Side-chain replacements in a nanobody designed against a MerR family regulator

An arginine set among three leucines on one helix distinguishes this site on a MerR family transcriptional regulator from Solirubrobacterales. Several glutamates and a short loop lie nearby. The binder is a nanobody, and all structures and binding effects described here are computed, not measured.

Target sequence: MEEHITVAEVARRTEFAVSHIRYYERAGLLPHPLRIGRQLRYPISVLDRIRGIAEAREAGLSLAEIRELSELRERLAARRPMAVAHRPAR

Starting nanobody sequence: QVQLVESGGGLVQAGGSLRLSCAASGFTDGIFVTAWYRQAPGKEREWVAAINYISGSIKYADSVKGRFTISRDNAKNTVYLQMNSLKPEDTAVYYCYVISEGNYWGQGTQVTVSA

Predicted complex (target, then binder):
Amino acid sequence: MEEHITVAEVARRTEFAVSHIRYYERAGLLPHPLRIGRQLRYPISVLDRIRGIAEAREAGLSLAEIRELSELRERLAARRPMAVAHRPAR
Amino acid sequence: QVQLVESGGGLVQAGGSLRLSCAASGFTDGIFVTAWYRQAPGKEREWVAAINYISGSIKYADSVKGRFTISRDNAKNTVYLQMNSLKPEDTAVYYCYVISEGNYWGQGTQVTVSA
Repeated sequence: MEEHITVAEVARRTEFAVSHIRYYERAGLLPHPLRIGRQLRYPISVLDRIRGIAEAREAGLSLAEIRELSELRERLAARRPMAVAHRPAR
Repeated sequence: QVQLVESGGGLVQAGGSLRLSCAASGFTDGIFVTAWYRQAPGKEREWVAAINYISGSIKYADSVKGRFTISRDNAKNTVYLQMNSLKPEDTAVYYCYVISEGNYWGQGTQVTVSA
């Protein structure tokens, strides 16, 4: 299972405010966190996602454009054949 | 395998021009955005220009508007940054940045503008 870290740790490592991280999550740009007690925990892969969002925002993309890119990437991933899993029965 | 290769950097006098190229290969899912960034010694990397193929938008940083033009040659899968009226403060390593199924950075090309 992928490591999960607290929202506070995500904020520290990315230098983003917790409110910005949660805003990105609510906008559908980050995976939903796990709630453990009173803490929200994100998969560690969220660090790279946040950095990518920051780079795209820096490049002048709106949040809506970034969401469109995320949706397109999901559609592309869903269309990629799992060729090993779909090989014909032998 | 994905490759980004920048070229076209060099030494030029203030007021001169250079054209940078970013040649992309191996992007089977297509390229969604190409951008140029630059980083001067001792400074943070800054965005310069971007072309978004999904929306069709082209955007520039205020510091380069009217002097720099980003364009694409679809046949060569290459993006250009035409830099005119260069100033010493444009001196930096220029990086190509591509958004496709992932995010990719080139290795950079040096641009030096002498007074």

Numbering runs sequentially along each chain and follows no antibody scheme. Every replacement is in the nanobody and is made in the parent sequence, the best design up to that point.

(1) T34V/Y97K/E101M. T34 has no stable contact, while in CDR3 Y97 hydrogen-bonds to target E55 and E101 only grazes target R73 and R80. Predicted affinity increases, and this candidate becomes the parent sequence. M101 lies against target R73, L76 and A77, whereas V34 and K97 make little or no contact. Methionine probably suits this partly nonpolar patch better than glutamate, although its contribution is not isolated.

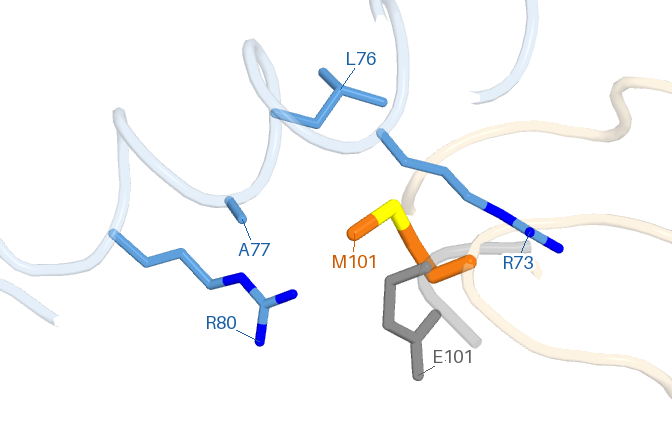
E101M with target R73, L76, A77 and R80, showing the old side chain in gray, the new in orange and target residues in blue. Here and below, any dashes link polar atoms that lie close in one sampled model; some don't hold up in repeat predictions, and the text doesn't count them.

(2) D29S/F32L/K97Y. In CDR1, F32 rests on target L69, L72 and L76; D29 and K97 touch the target only lightly. The predicted effect is strongly negative. No reliable complex is obtained, so a poorer fit to the leucines is only a possible cause.

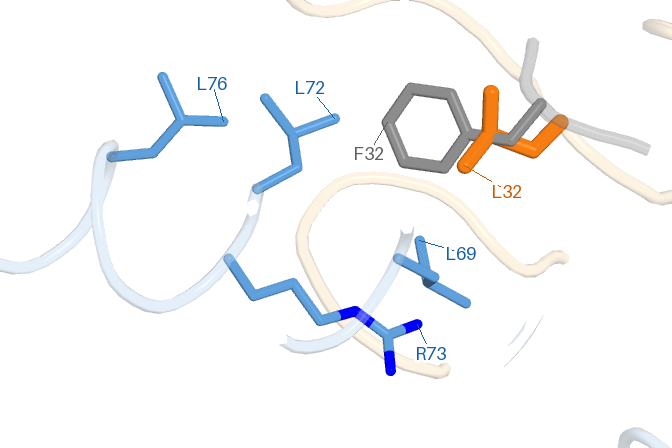
F32L beside target L69, L72, R73 and L76.

(3) N52H/S100T/N103Y. N52 in CDR2 hydrogen-bonds to target E65, the S100 backbone to target R73, and N103 to target E55. This candidate is expected to be a much weaker binder. Its placement on the target is uncertain, leaving no contacts to explain the loss.

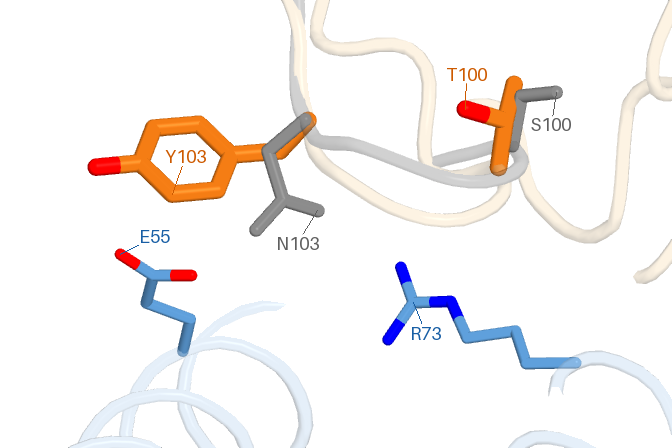
N103Y and S100T, overlaid on the parent's pose, with target E55 and R73.

(4) G30P/S55N/N103S. G30 in CDR1 has no lasting contact, S55 in CDR2 hydrogen-bonds to target E65, and N103 to target E55. The combination is predicted to be beneficial and is carried forward. Both bonds persist, P30 meets target L76, I54 reaches target E68, and K97 forms a salt bridge with target E55. Proline may stiffen CDR1 while adding nonpolar contact, and the smaller serine may leave room for K97.

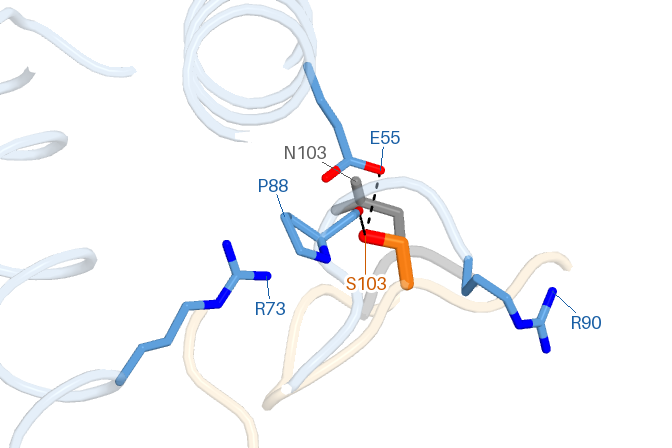
N103S with target E55, R73, P88 and R90.

(5) F32L/V34T/M101E. F32 covers the three target leucines, V34 has no regular partner, and M101 spans target R73, L76, A77 and R80. Predicted affinity decreases. L32 falls short of target L76, and E101 offers only a backbone hydrogen bond to target R73. New bonds from G102 and S103 to that arginine apparently do not make up for the lost packing.

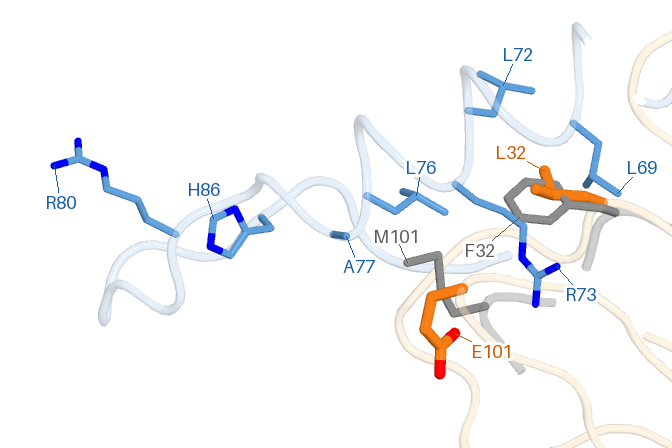
M101E and F32L with target L69, L72, R73, L76, A77, R80 and H86.

(6) P30L/N52T/S103Y. P30 sits against target L76, while N52 and S103 hydrogen-bond to target E65 and E55, respectively. The set is predicted to be highly deleterious. L30 loses its contact, and T52 trades its bond for packing against target L61. These losses may outweigh the contacts that Y103 makes with target E55 and R73.

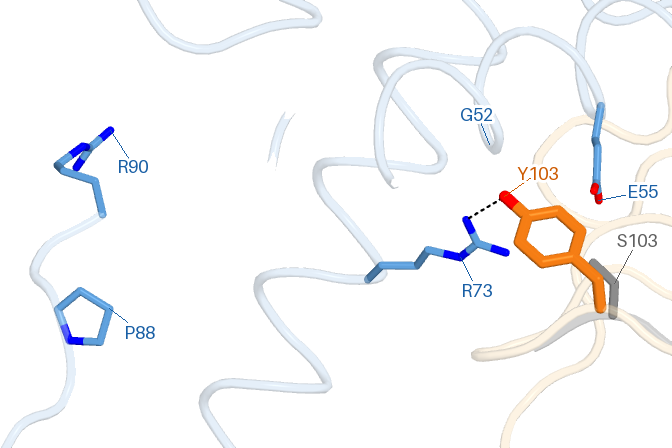
S103Y with target G52, E55, R73, P88 and R90.

(7) D29Y/N52K/S103H. D29 now forms a salt bridge with target R80, and N52 and S103 bond to target E65 and E55. Predicted affinity decreases sharply. The candidate cannot be positioned with confidence, so which interaction matters is unresolved.

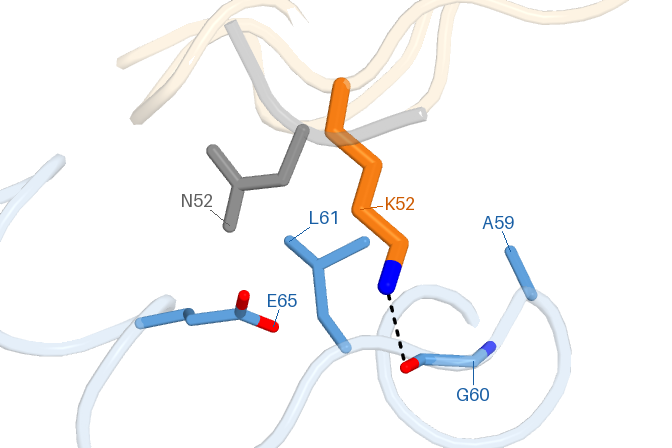
N52K near target A59, G60, L61 and E65.

(8) V33L/K97R/S103D. V33 in CDR1 touches target L61, and both K97 and S103 engage target E55. A much weaker binder is expected. L33 adds contact with target A59, but R97 bonds to the backbone of target E55 without a salt bridge, and D103 brings a negative charge close to that glutamate. Repulsion and the lost ion pair are plausible causes.

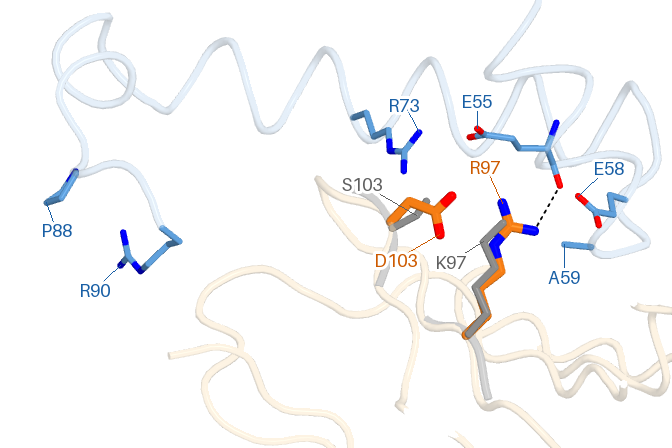
K97R and S103D with target E55, E58, A59, R73, P88 and R90.

(9) A50T/N52Y/N55T. In CDR2, A50 brushes target A59, and both asparagines hydrogen-bond to target E65. The predicted effect is positive, giving a new parent sequence. T50 bonds to the backbone of target A59. Y52 lies across target L61, E65 and E68, hydrogen-bonding to E68 and the E65 backbone. T55 largely disengages and K59 loses its bond to target G60, but S57 gains one to target E65. Tyrosine, with a ring and a hydroxyl, seems suited to this mixed surface, though the three replacements share the credit.

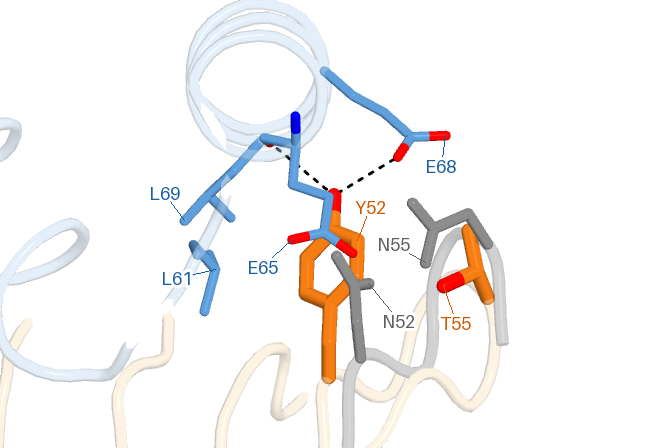
N52Y and N55T with target L61, E65, E68 and L69.

(10) P30V/Y52H/S100V. P30 contacts target L76, Y52 spans target L61, E65 and E68, and the S100 backbone bonds to target R73. There is a large decrease in predicted affinity. No dependable binding geometry emerges to show why.

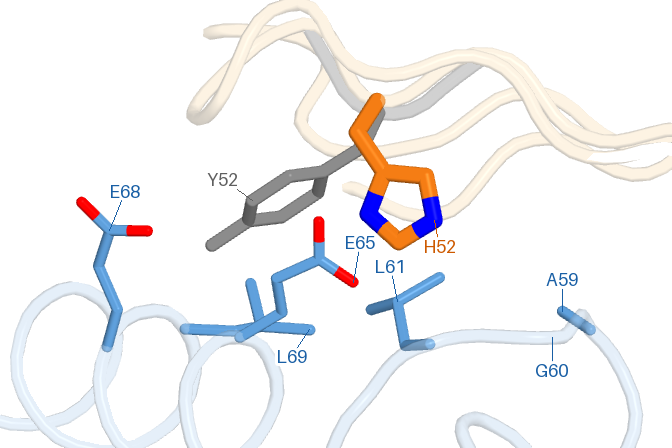
Y52H, overlaid on the parent's pose, with target A59, G60, L61, E65, E68 and L69.

(11) F32Y/Y52H/M101D. F32 and M101 cover the patch around target R73 and L76, and Y52 bonds to target E65 and E68. Together the replacements are predicted to be strongly deleterious. Y32 still meets the leucines, but H52 makes neither hydrogen bond and D101 scarcely reaches the target. Reduced contact from both CDR2 and CDR3 is the likely reason.

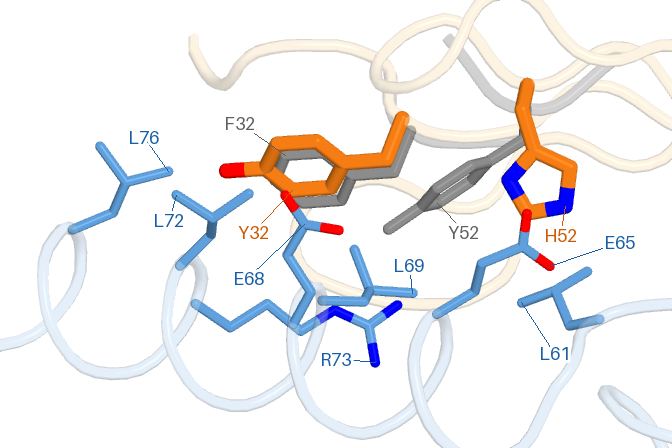
F32Y and Y52H with target L61, E65, E68, L69, L72, R73 and L76.

(12) Y52D/M101L/S103H. Y52 engages target L61, E65 and E68, M101 rests on target R73, L76 and A77, and S103 bonds to target E55. The predicted effect is large and negative. L101 and H103 preserve their predecessors' contacts, whereas D52 retains only target L61 and sits near the like-charged target E65. That mismatch is the leading suspect, although V33 and K97 also lose packing.

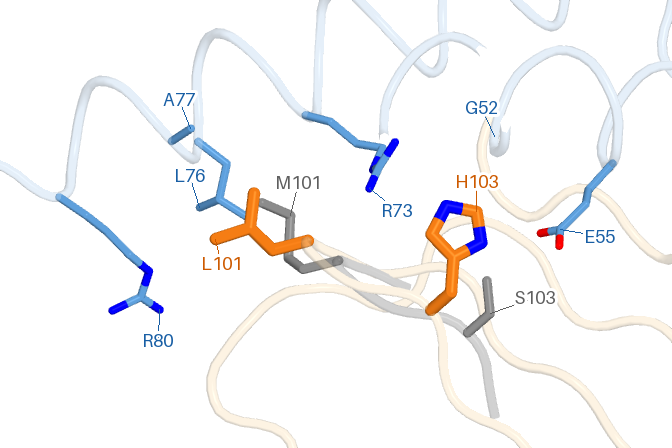
M101L and S103H with target G52, E55, R73, L76, A77 and R80.

(13) D29Q/T50V/K59S. D29 and K59 form salt bridges with target R80 and E65, respectively, and T50 bonds to the backbone of target A59. This candidate is expected to be a weaker binder. Both bridges disappear, and V50 touches target A59 and G60 but has no hydroxyl to offer. Any of these polar losses could contribute.

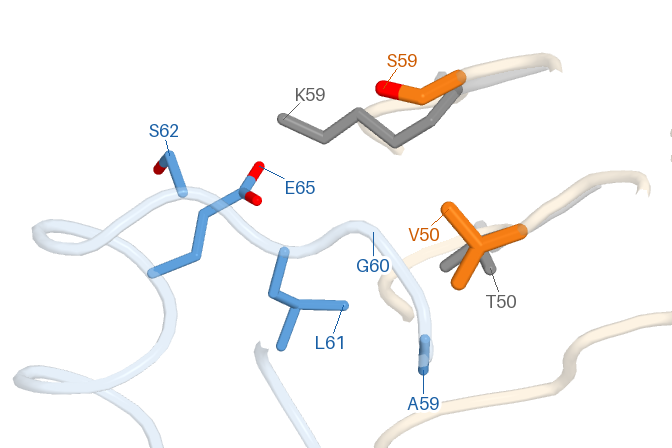
T50V and K59S with target A59, G60, L61, S62 and E65.

(14) D29N/T50I/Y52H. D29 pairs with target R80, T50 bonds to target A59, and Y52 to target E65 and E68. Predicted affinity decreases steeply. The modelled complex is too uncertain for its contacts to be interpreted.

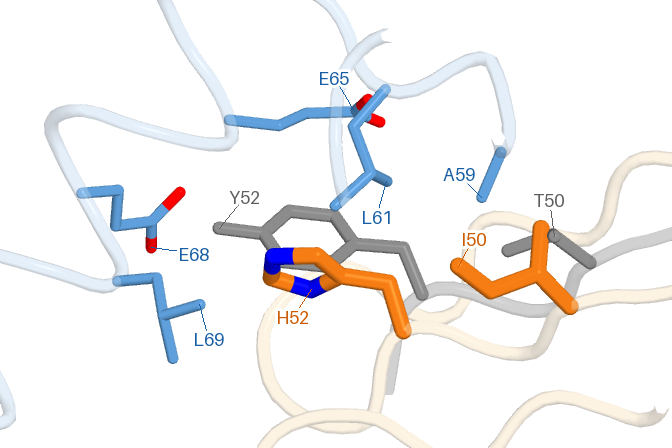
Y52H and T50I with target A59, L61, E65, E68 and L69.

(15) F32I/V33T/S57A. F32 lies on target L69, L72, R73 and L76, V33 meets target L61, and S57 bonds to target E65. The result is expected to be a far weaker binder. A loss of nonpolar packing is conceivable, but there is no trustworthy bound structure to support it.

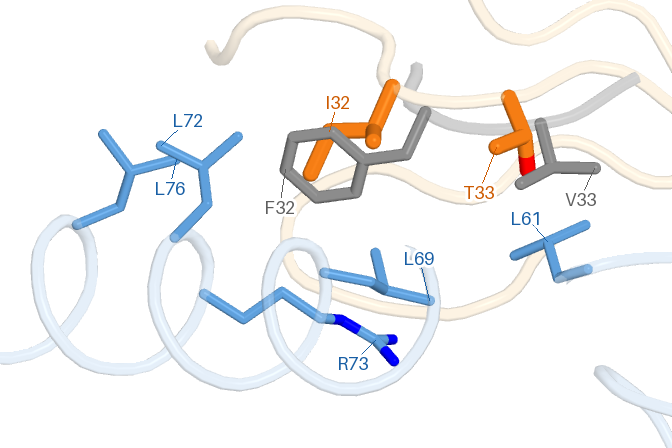
F32I and V33T with target L61, L69, L72, R73 and L76.

(16) T50H/S57G/K97R. T50 and S57 hydrogen-bond to target A59 and E65, and K97 pairs with target E55. The predicted effect is negative. H50 keeps the backbone bond and R97 bridges to target E55 and E58, but G57 makes no stable contact and I54 leaves target L69. With contacts both gained and lost, the cause is unclear; glycine may loosen CDR2.

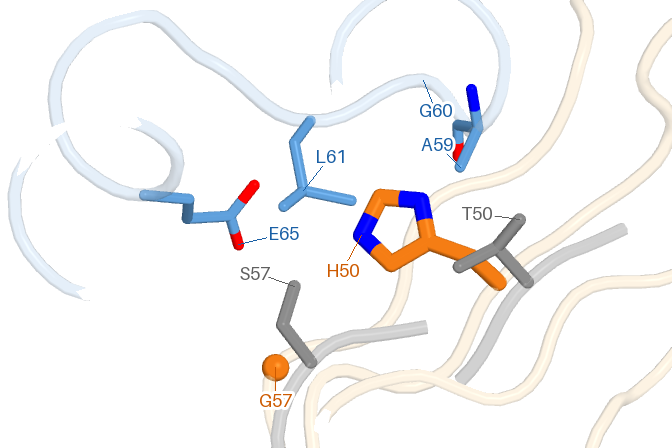
T50H and S57G with target A59, G60, L61 and E65.

(17) D29Y/P30D/G102Y. D29 pairs with target R80, P30 rests on target L76, and G102 skims target R73. The combination is predicted to be roughly neutral, and the parent sequence is retained. Y29 and D30 make little contact, but Y102 hydrogen-bonds to target R80, which may compensate.

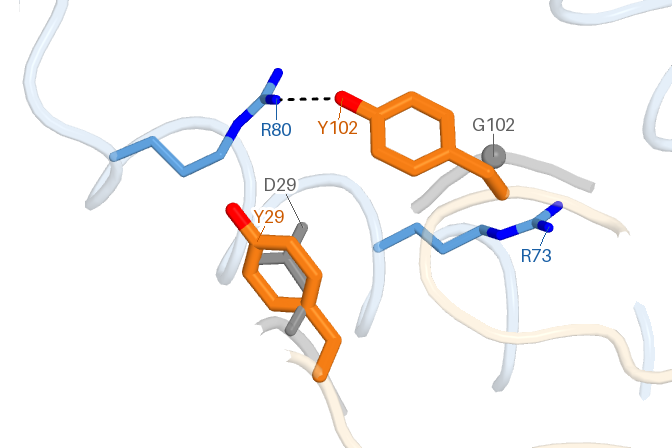
D29Y and G102Y with target R73 and R80.

The best design is candidate 9, which builds on candidates 1 and 4 and differs from the start by G30P/T34V/A50T/N52Y/S55T/Y97K/E101M/N103S. It is expected to be a much stronger binder than the starting nanobody, although confidence in its modelled interface is moderate.

Final nanobody sequence: QVQLVESGGGLVQAGGSLRLSCAASGFTDPIFVVAWYRQAPGKEREWVATIYYITGSIKYADSVKGRFTISRDNAKNTVYLQMNSLKPEDTAVYYCKVISMGSYWGQGTQVTVSA

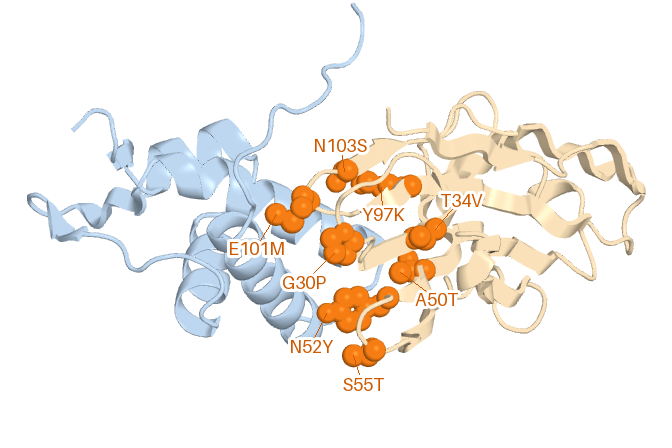
The final complex, with the target in pale blue, the nanobody in pale orange and side chains that differ from the start as orange spheres.

Because replacements always come in groups, preferences at single positions are inferences. The predictions favor nonpolar cover for target L69, L72, R73 and L76, supplied by nanobody F32 and M101 with help from P30 and I54. At target E65 and E68 they favor a hydrogen-bonding aromatic residue, Y52, supported by the S57 hydroxyl and the K59 charge. Nanobody V33, W47 and T50 meet target A59 to L61 through packing and bonds to its backbone, while target E55 is best served by a positive K97 beside a small, polar S103. The peripheral contacts of D29 and P30 appear exchangeable. The predictions disfavor candidates that replace F32 or Y52, put an acidic residue at nanobody position 52, 101 or 103, introduce a ring at 103, or remove several polar contacts at once.